User: The target is a nuclear transport factor 2 family protein from Thalassotalea. Its site sets a helix carrying both positive and negative side chains beside a loop with hydrophobic ones, so a binder has to cover greasy surface while accommodating mixed charges. I'm starting from a 64-residue helical minibinder.

Target: MTEKVLLNIDINGHDLTSNGALKELILGHFQHHKKQLHEFMSRVCQLYDLRALVATDSLAISEVKMEQDKGEITVDYTWSTHYGCDGYSREKTMHERWPFKIKENNIIFEMHMPELHVHHEL

Starting binder: SVRDLLRSKLRLAERGEFEYESGLRELERAMRERGASEREMRKYYYLFNKIFYYYNDLKEQANQ

The predicted pose of the binder on its target:
């Protein structure tokens, strides 16, 4: 099984046709899954810089597009690097599209994790 | 070793004593002394940052 992040959001009582309401629902649910999302974003960012550290609570949704049974969100988040010798830091902003499906009263995000080959010896 | 350093940082995080920048400098020195490959460095940076996220989570829980 390929390693992935699966997020299921119950649409109980929410209006699927309002992009504003959908954005609020998704963002609220993301607050309950910060750990998983931070791990995903961290692995993505390390493809760009080995030292990348995702800024806590930087994840924002700028746009939601929805079709009949699927859609995508556009997210922004930041990461930083530190140069250990001088304590200097730099910040970068990511702009990504995360697709989702709508099935059986759930919004489903399925995002593939970049590979890290982490050992269990810690 | 780098693994010993990471375990030490995890214990500090559990006691609320994690310092990111100084810890990062220690990690980079240890990796340099070991001659760590890029793959090894990616793993060690990831684990170090995971300890920092864990530390932040513990602090957030303590404030609730």
């Amino acid at each position: 099984m390929t390693e992935k992040v699966l997020l299921n959001i119950d649409i109980n009582g929410h209006d699927l046709t309002s992009n504003g309401a959908l954005k609020e629902l998704i963002l609220g649910h993301f607050q309950h899954h910060k750990k998983q999302l931070h791990e995903f974003m961290s692995r993505v960012c390390q493809l760009y810089d080995l030292r990348a550290l995702v800024a806590t609570d930087s994840l924002a949704i700028s746009e939601v597009k929805m079709e009949q049974d699927k859609g995508e969100i556009t997210v922004d988040y930041t990461w930083s690097t530190h140069y250990g010798c001088d304590g200097y830091s730099r910040e970068k902003t990511m702009h990504e599209r995360w697709p989702f499906k709508i099935k059986e009263n759930n919004i489903i995000f399925e995002m593939h994790m970049p590979e890290l080959h982490v050992h269990h010896e810690l | 070793s780098v693994r010993d350093l990471l375990r030490s940082k995890l214990r500090l995080a559990e006691r609320g004593e994690f310092e990111y920048e100084s810890g990062l400098r220690e990690l980079e020195r240890a990796m340099r002394e070991r001659g760590a490959s890029e793959r090894e460095m990616r793993k060690y940076y990831y684990l170090f940052n995971k300890i920092f996220y864990y530390y932040n989570d513990l602090k957030e829980q303590a404030n609730q």

Advisor: The binder meets the site mainly through its third helix, with help from its second. All structures and outcomes here are computed, and none is measured in an assay. Each trial alters the running best, initially your starting binder.

User: Could R42E with Y46R boost binding to the target?

Advisor: No, the pair is predicted to reduce binding. Binder Arg42 and Tyr46 both touch target Gln46 and Leu116, and the variant has no reliable placement. Reversing one charge and replacing a ring with another charge may spoil that packing, but the effects can't be separated.

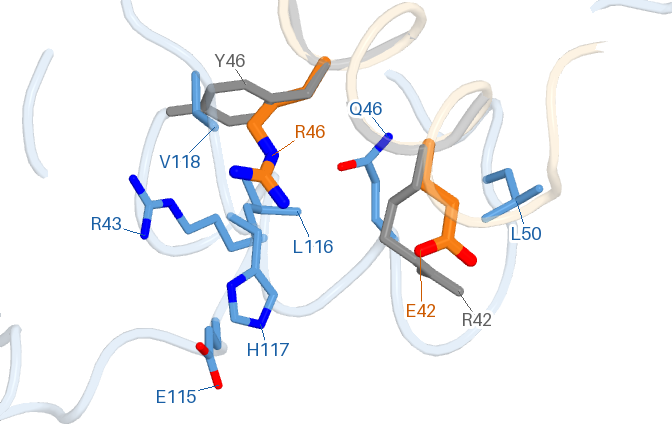
R42E and Y46R overlaid on the earlier pose near target Gln46 and Leu116, with old side chains gray, new ones orange and target residues blue. Throughout, dashed lines are the polar contacts of just the one model drawn; only those that persist from model to model count as bonds in the text.

User: If R39H were the only difference from the running best, would binding remain the same?

Advisor: No, it is predicted to decrease. Binder Arg39 hydrogen-bonds to target His117 and rests against it. Histidine may lack the reach, though the variant's position is too uncertain to tell.

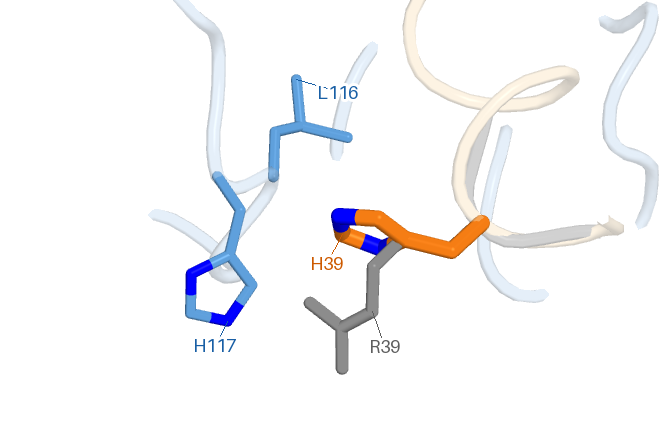
R39H overlaid on the earlier pose near target Leu116 and His117.

User: Does the variant with Y46W and K50D bind more tightly than the running best?

Advisor: No; modelled binding is weaker. Binder Lys50 forms a salt bridge with target Glu39, which aspartate could repel, while tryptophan may crowd the space binder Tyr46 fills. No dependable complex emerges to check either idea.

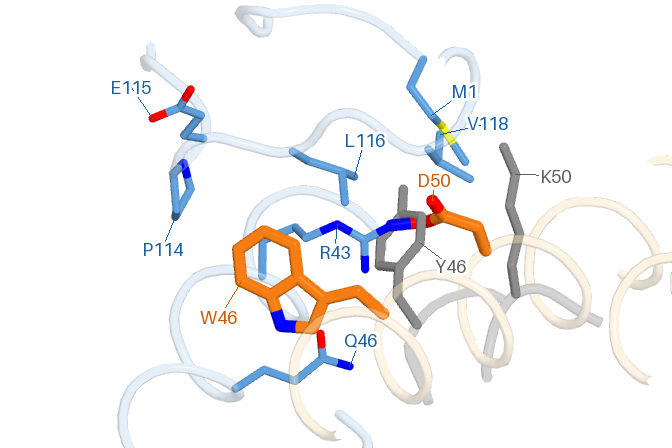
Y46W and K50D with target Arg43, Gln46, Leu116 and Val118.

User: I only have budget for variants that improve binding. Does R39Q with Y45K qualify?

Advisor: It doesn't; predicted binding goes down. Binder Tyr45 lies against target Leu50 and Arg51, where lysine would bring less packing surface and a like charge. The bond to target His117 may also suffer, but the new contacts are unresolved.

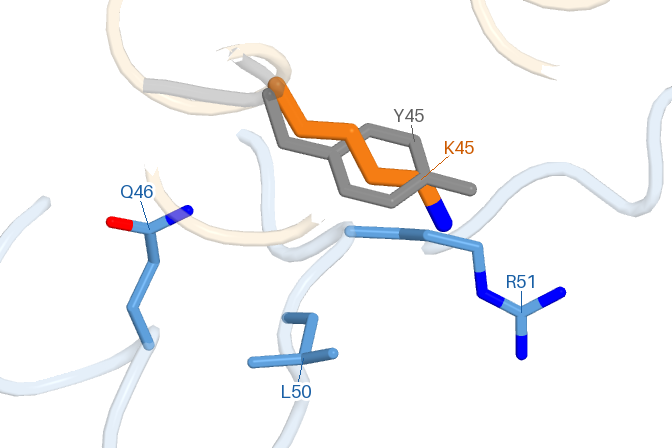
Y45K overlaid on the earlier pose near target Leu50 and Arg51.

User: Does E38D with N49E show enhanced affinity over the running best?

Advisor: No, computed affinity is diminished, with no clear docking. Binder Glu38 touches target Leu50, and binder Asn49 hydrogen-bonds to the backbone of target Ala52. Shortening the first or charging the second could be responsible.

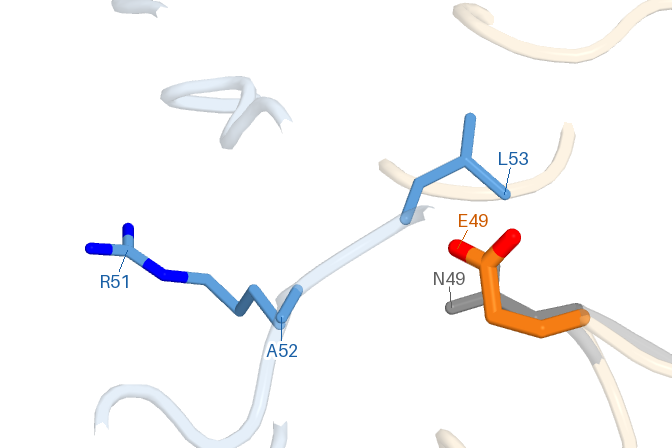
N49E overlaid on the earlier pose near target Ala52 and Leu53.

User: Before I put K43E on the order sheet, does it hurt binding?

Advisor: No, it is predicted to help greatly, and it becomes the running best. Binder Lys43 lies against target Val118 and His119, whereas Glu43 forms a salt bridge with target Arg43. Binder Tyr46 also gains contact with target Ser42 and Arg43, while some packing is lost, including binder Arg39 against target His117. The new charge pair plausibly settles the binder onto the target's helix.

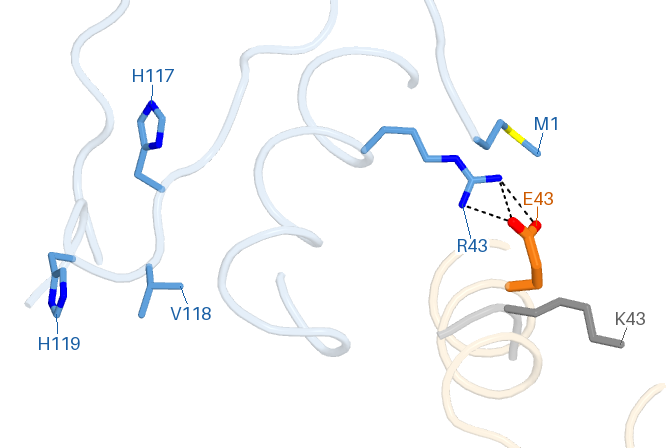
K43E with target Arg43, Val118 and His119.

User: Could E21V with R25N strengthen binding?

Advisor: No, it is expected to weaken binding sharply. On the binder's second helix, Glu21 only grazes target His82, and Arg25 rests on target Cys85. The variant can't be placed with confidence, and these modest contacts don't explain so large a loss.

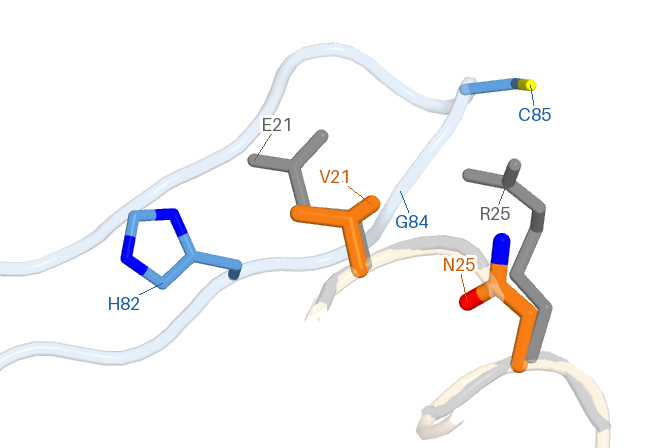
E21V and R25N overlaid on the earlier pose near target His82 and Cys85.

User: If Y46F and K50M were the only differences, would binding stay the same?

Advisor: No, it is expected to increase, and both are carried forward. Binder Phe46 keeps the tyrosine's contacts with target Glu39, Ser42 and Arg43. Binder Met50 trades the lysine's salt bridge for packing against target Glu39. Charged side chains have hydrocarbon stems, which may explain why a less polar face suits this helix.

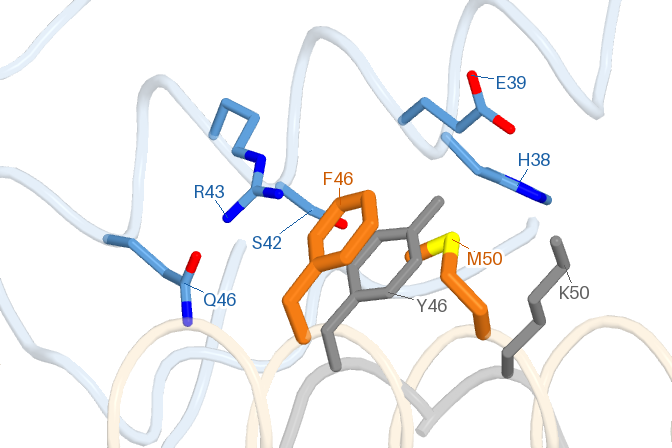
Y46F and K50M with target Glu39, Ser42 and Arg43.

User: Does the variant with R39K and N49D bind more tightly?

Advisor: No; predicted binding is far weaker, with no settled arrangement. Binder Arg39 now only brushes target Val118, while binder Asn49 still bonds to the backbone of target Ala52 and touches Leu53. That makes N49D the likelier cause, although this pair doesn't isolate it.

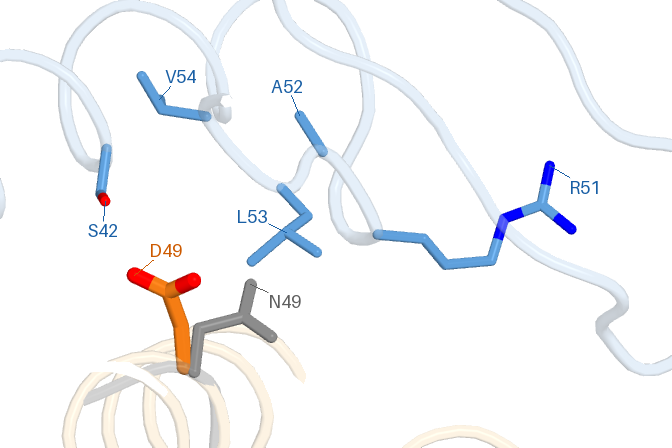
N49D overlaid on the earlier pose near target Ala52 and Leu53.

User: Does R42N with F52Y earn a place in a budget reserved for improvements?

Advisor: It doesn't; computed binding is about flat, so the running best stays. Binder Asn42 keeps the arginine's backbone hydrogen bond to target Gln46 and its contact with Leu50, though not Leu116. Binder Tyr52 covers target Leu53 as phenylalanine does. Preserving most contacts probably explains the tolerance.

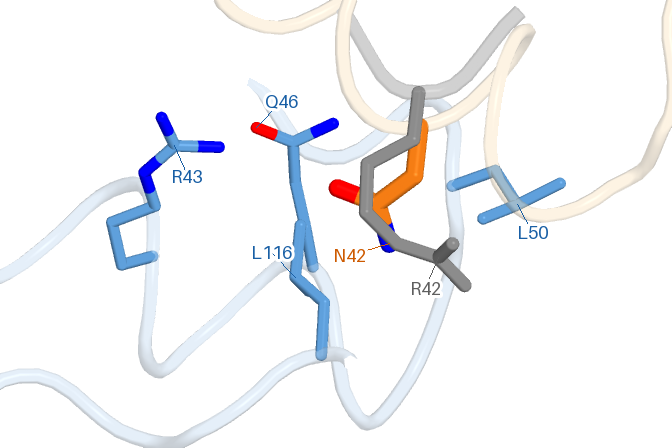
R42N with target Gln46, Leu50 and Leu116.

User: Does R39W with E60V show enhanced affinity?

Advisor: No, modelled affinity is greatly diminished. Binder Trp39 lies against target His117, replacing the arginine's glancing contact with Val118. At binder position 60, neither glutamate nor valine holds a steady contact in this design. The contacts don't account for the drop.

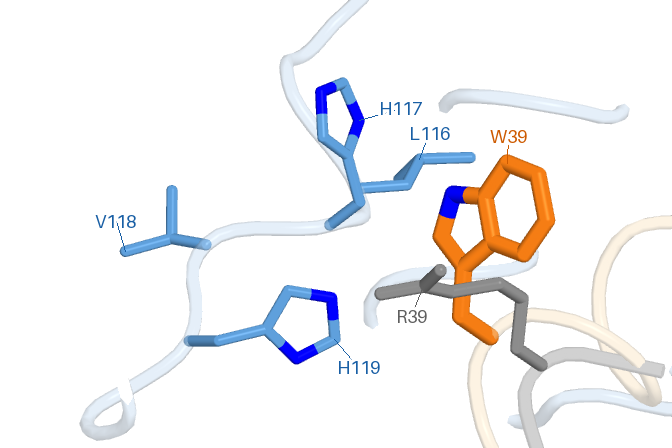
R39W with target His117 and Val118.

User: Before I order Y20M with F46W, does the pair hurt binding?

Advisor: Yes, predicted binding suffers badly. Binder Tyr20 spans target Leu53 and His82, and binder Phe46 fits against the target's helix. Methionine may cover less, and tryptophan may be too bulky, but the variant yields no trustworthy geometry. Tryptophan at 46 also features in an earlier loss, again with another substitution.

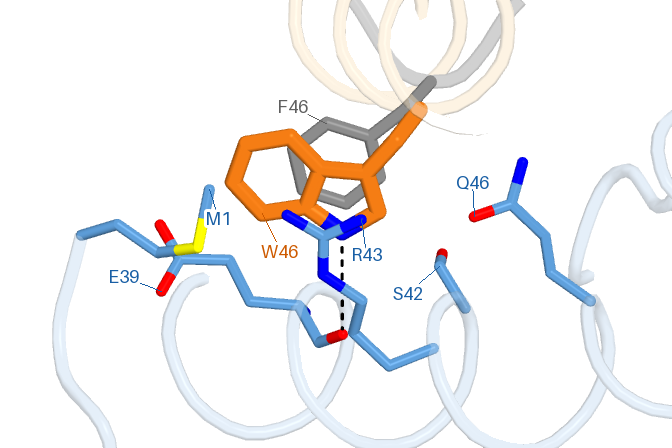
F46W with target Glu39, Ser42, Arg43 and Gln46.

User: Could Y45F with F46L boost binding?

Advisor: No, it is predicted to reduce binding. Binder Phe45 still touches target Leu50 and Arg51, but binder Leu46 reaches only target Arg43, losing Glu39 and Ser42. This suggests that a flat ring covers the helix better, although removing the hydroxyl at binder position 45 may contribute.

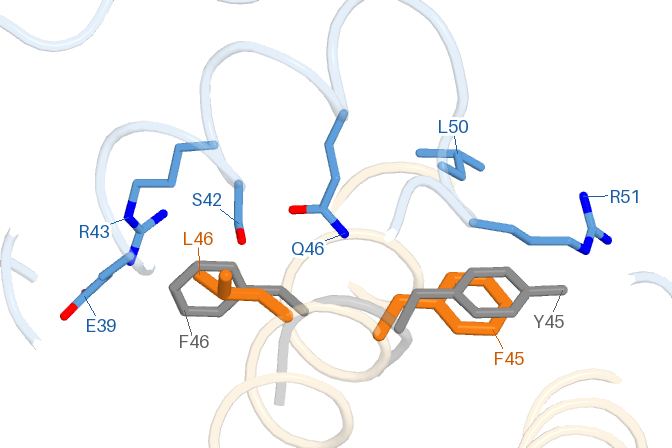
Y45F and F46L with target Glu39, Ser42, Arg43, Leu50 and Arg51.

User: If N49D were the only difference, would binding remain the same?

Advisor: No, it is predicted to fall steeply. Binder Asn49 bonds to the backbone of target Ala52, and with aspartate the binder finds no convincing placement. The two are nearly the same size, but aspartate is charged and lacks the amide's hydrogen-bond donor. The site probably needs a neutral donor here.

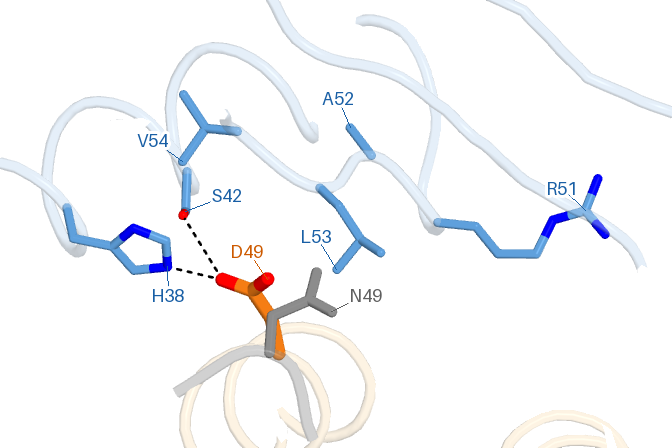
N49D with target Arg51, Ala52, Leu53 and Val54.

User: Does the F46Y variant bind more tightly than the running best?

Advisor: No, modelled binding is essentially unchanged, and binder Phe46 stays. Both rings contact target Glu39, Ser42 and Arg43, so the hydroxyl seems to matter little. Because this reversal keeps binder Met50, it points to K50M as the main source of the earlier paired gain.

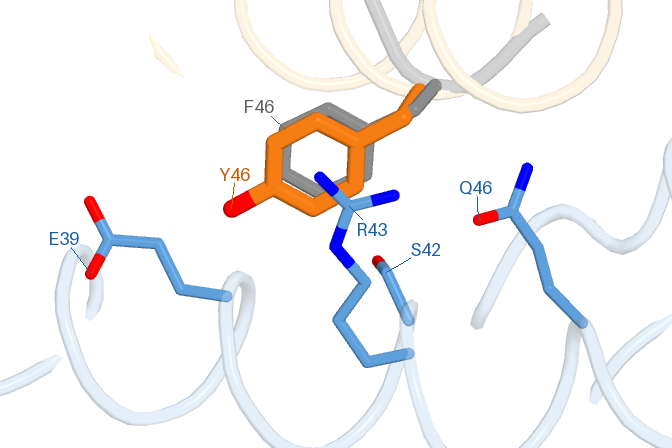
F46Y with target Glu39, Ser42 and Arg43.

User: I can only pay for better binding. Does Y45D with N49I qualify?

Advisor: It doesn't; expected binding goes far down. Aspartate removes the binder ring covering target Leu50 and Arg51, and isoleucine's side chain cannot hydrogen-bond to target Ala52. Either could undermine the hold on this loop, though the variant's contacts remain uncertain.

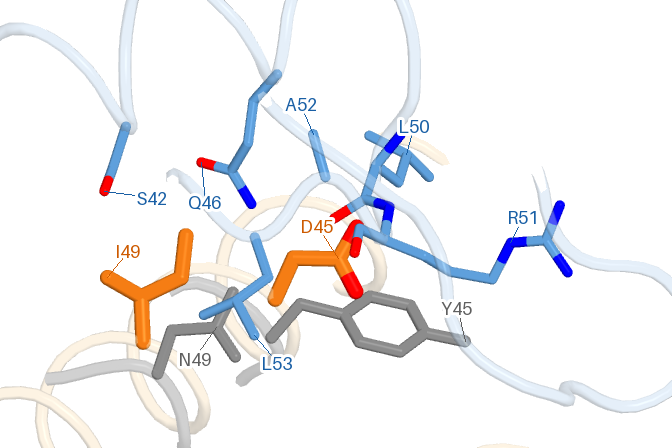
Y45D and N49I overlaid on the earlier pose near target Leu50, Arg51 and Ala52.

User: Does F46V with E60Q show enhanced affinity?

Advisor: No, computed affinity is much diminished. Binder Val46 keeps target Arg43 but loses Glu39 and Ser42, while binder position 60 has no stable partner before or after. As with leucine, losing the ring is the likelier explanation, though E60Q can't be excluded.

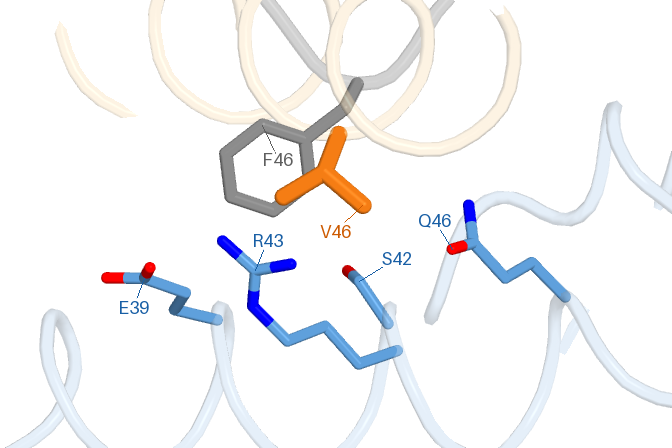
F46V with target Glu39, Ser42 and Arg43.

User: Before I put Y54S with D57E on the order sheet, does it hurt binding?

Advisor: No, it is predicted to help, and both substitutions are kept. Binder Asp57 has no lasting target contact, whereas Glu57 forms a salt bridge with target Lys34, plausibly through its extra reach. Binder position 54 makes no steady contact either way. Binder Met50 gains target Lys35 and His38, and binder Tyr53 leaves target Leu53 and moves its hydrogen bond from the backbone of Val54 to that of Lys35. Neither substitution can take sole credit.

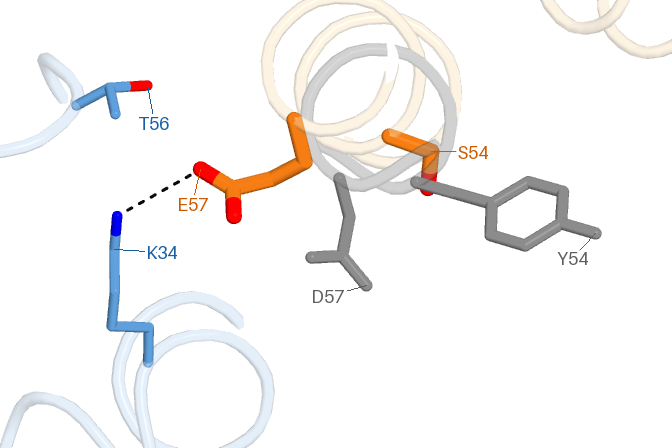
Y54S and D57E with target Lys34 and Thr56.

User: Which design is best overall?

Advisor: The one carrying K43E, Y46F, K50M, Y54S and D57E. It is predicted to bind far better than the start, with a confidently modelled interface.

Final binder: SVRDLLRSKLRLAERGEFEYESGLRELERAMRERGASEREMREYYFLFNMIFYSYNELKEQANQ

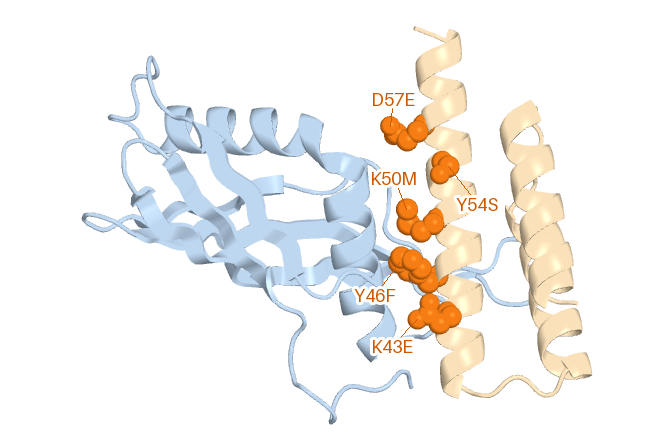
The final complex, with the target pale blue, the binder pale orange and side chains that differ from the start as orange spheres.

User: What does this target want from a binder?

Advisor: Along the target's helix, the predictions favor hydrophobic packing flanked by acidic side chains. Binder Glu43 pairs with target Arg43, the clearest single gain, and binder Glu57 pairs with target Lys34. Between them, they favor phenylalanine or tyrosine at binder position 46, and methionine over lysine at 50, against target Lys35, His38 and Glu39.

At the target's loop, they favor keeping binder Asn49 for its backbone hydrogen bond to target Ala52. Rings surround it: binder Tyr45 covers target Leu50 and Arg51, while binder Tyr20 and Phe52 cover target Leu53. Binder positions 42 and 52 allow some variation.

The clearest thing to avoid in the binder is aspartate at 49. On weaker evidence from paired substitutions, the predictions also disfavor glutamate or isoleucine there, charges at 45, and leucine, valine, tryptophan or arginine at 46. Every variant replacing binder Arg39 fares worse, as does the one replacing Glu21 and Arg25, so a residue with few contacts is not necessarily free to change.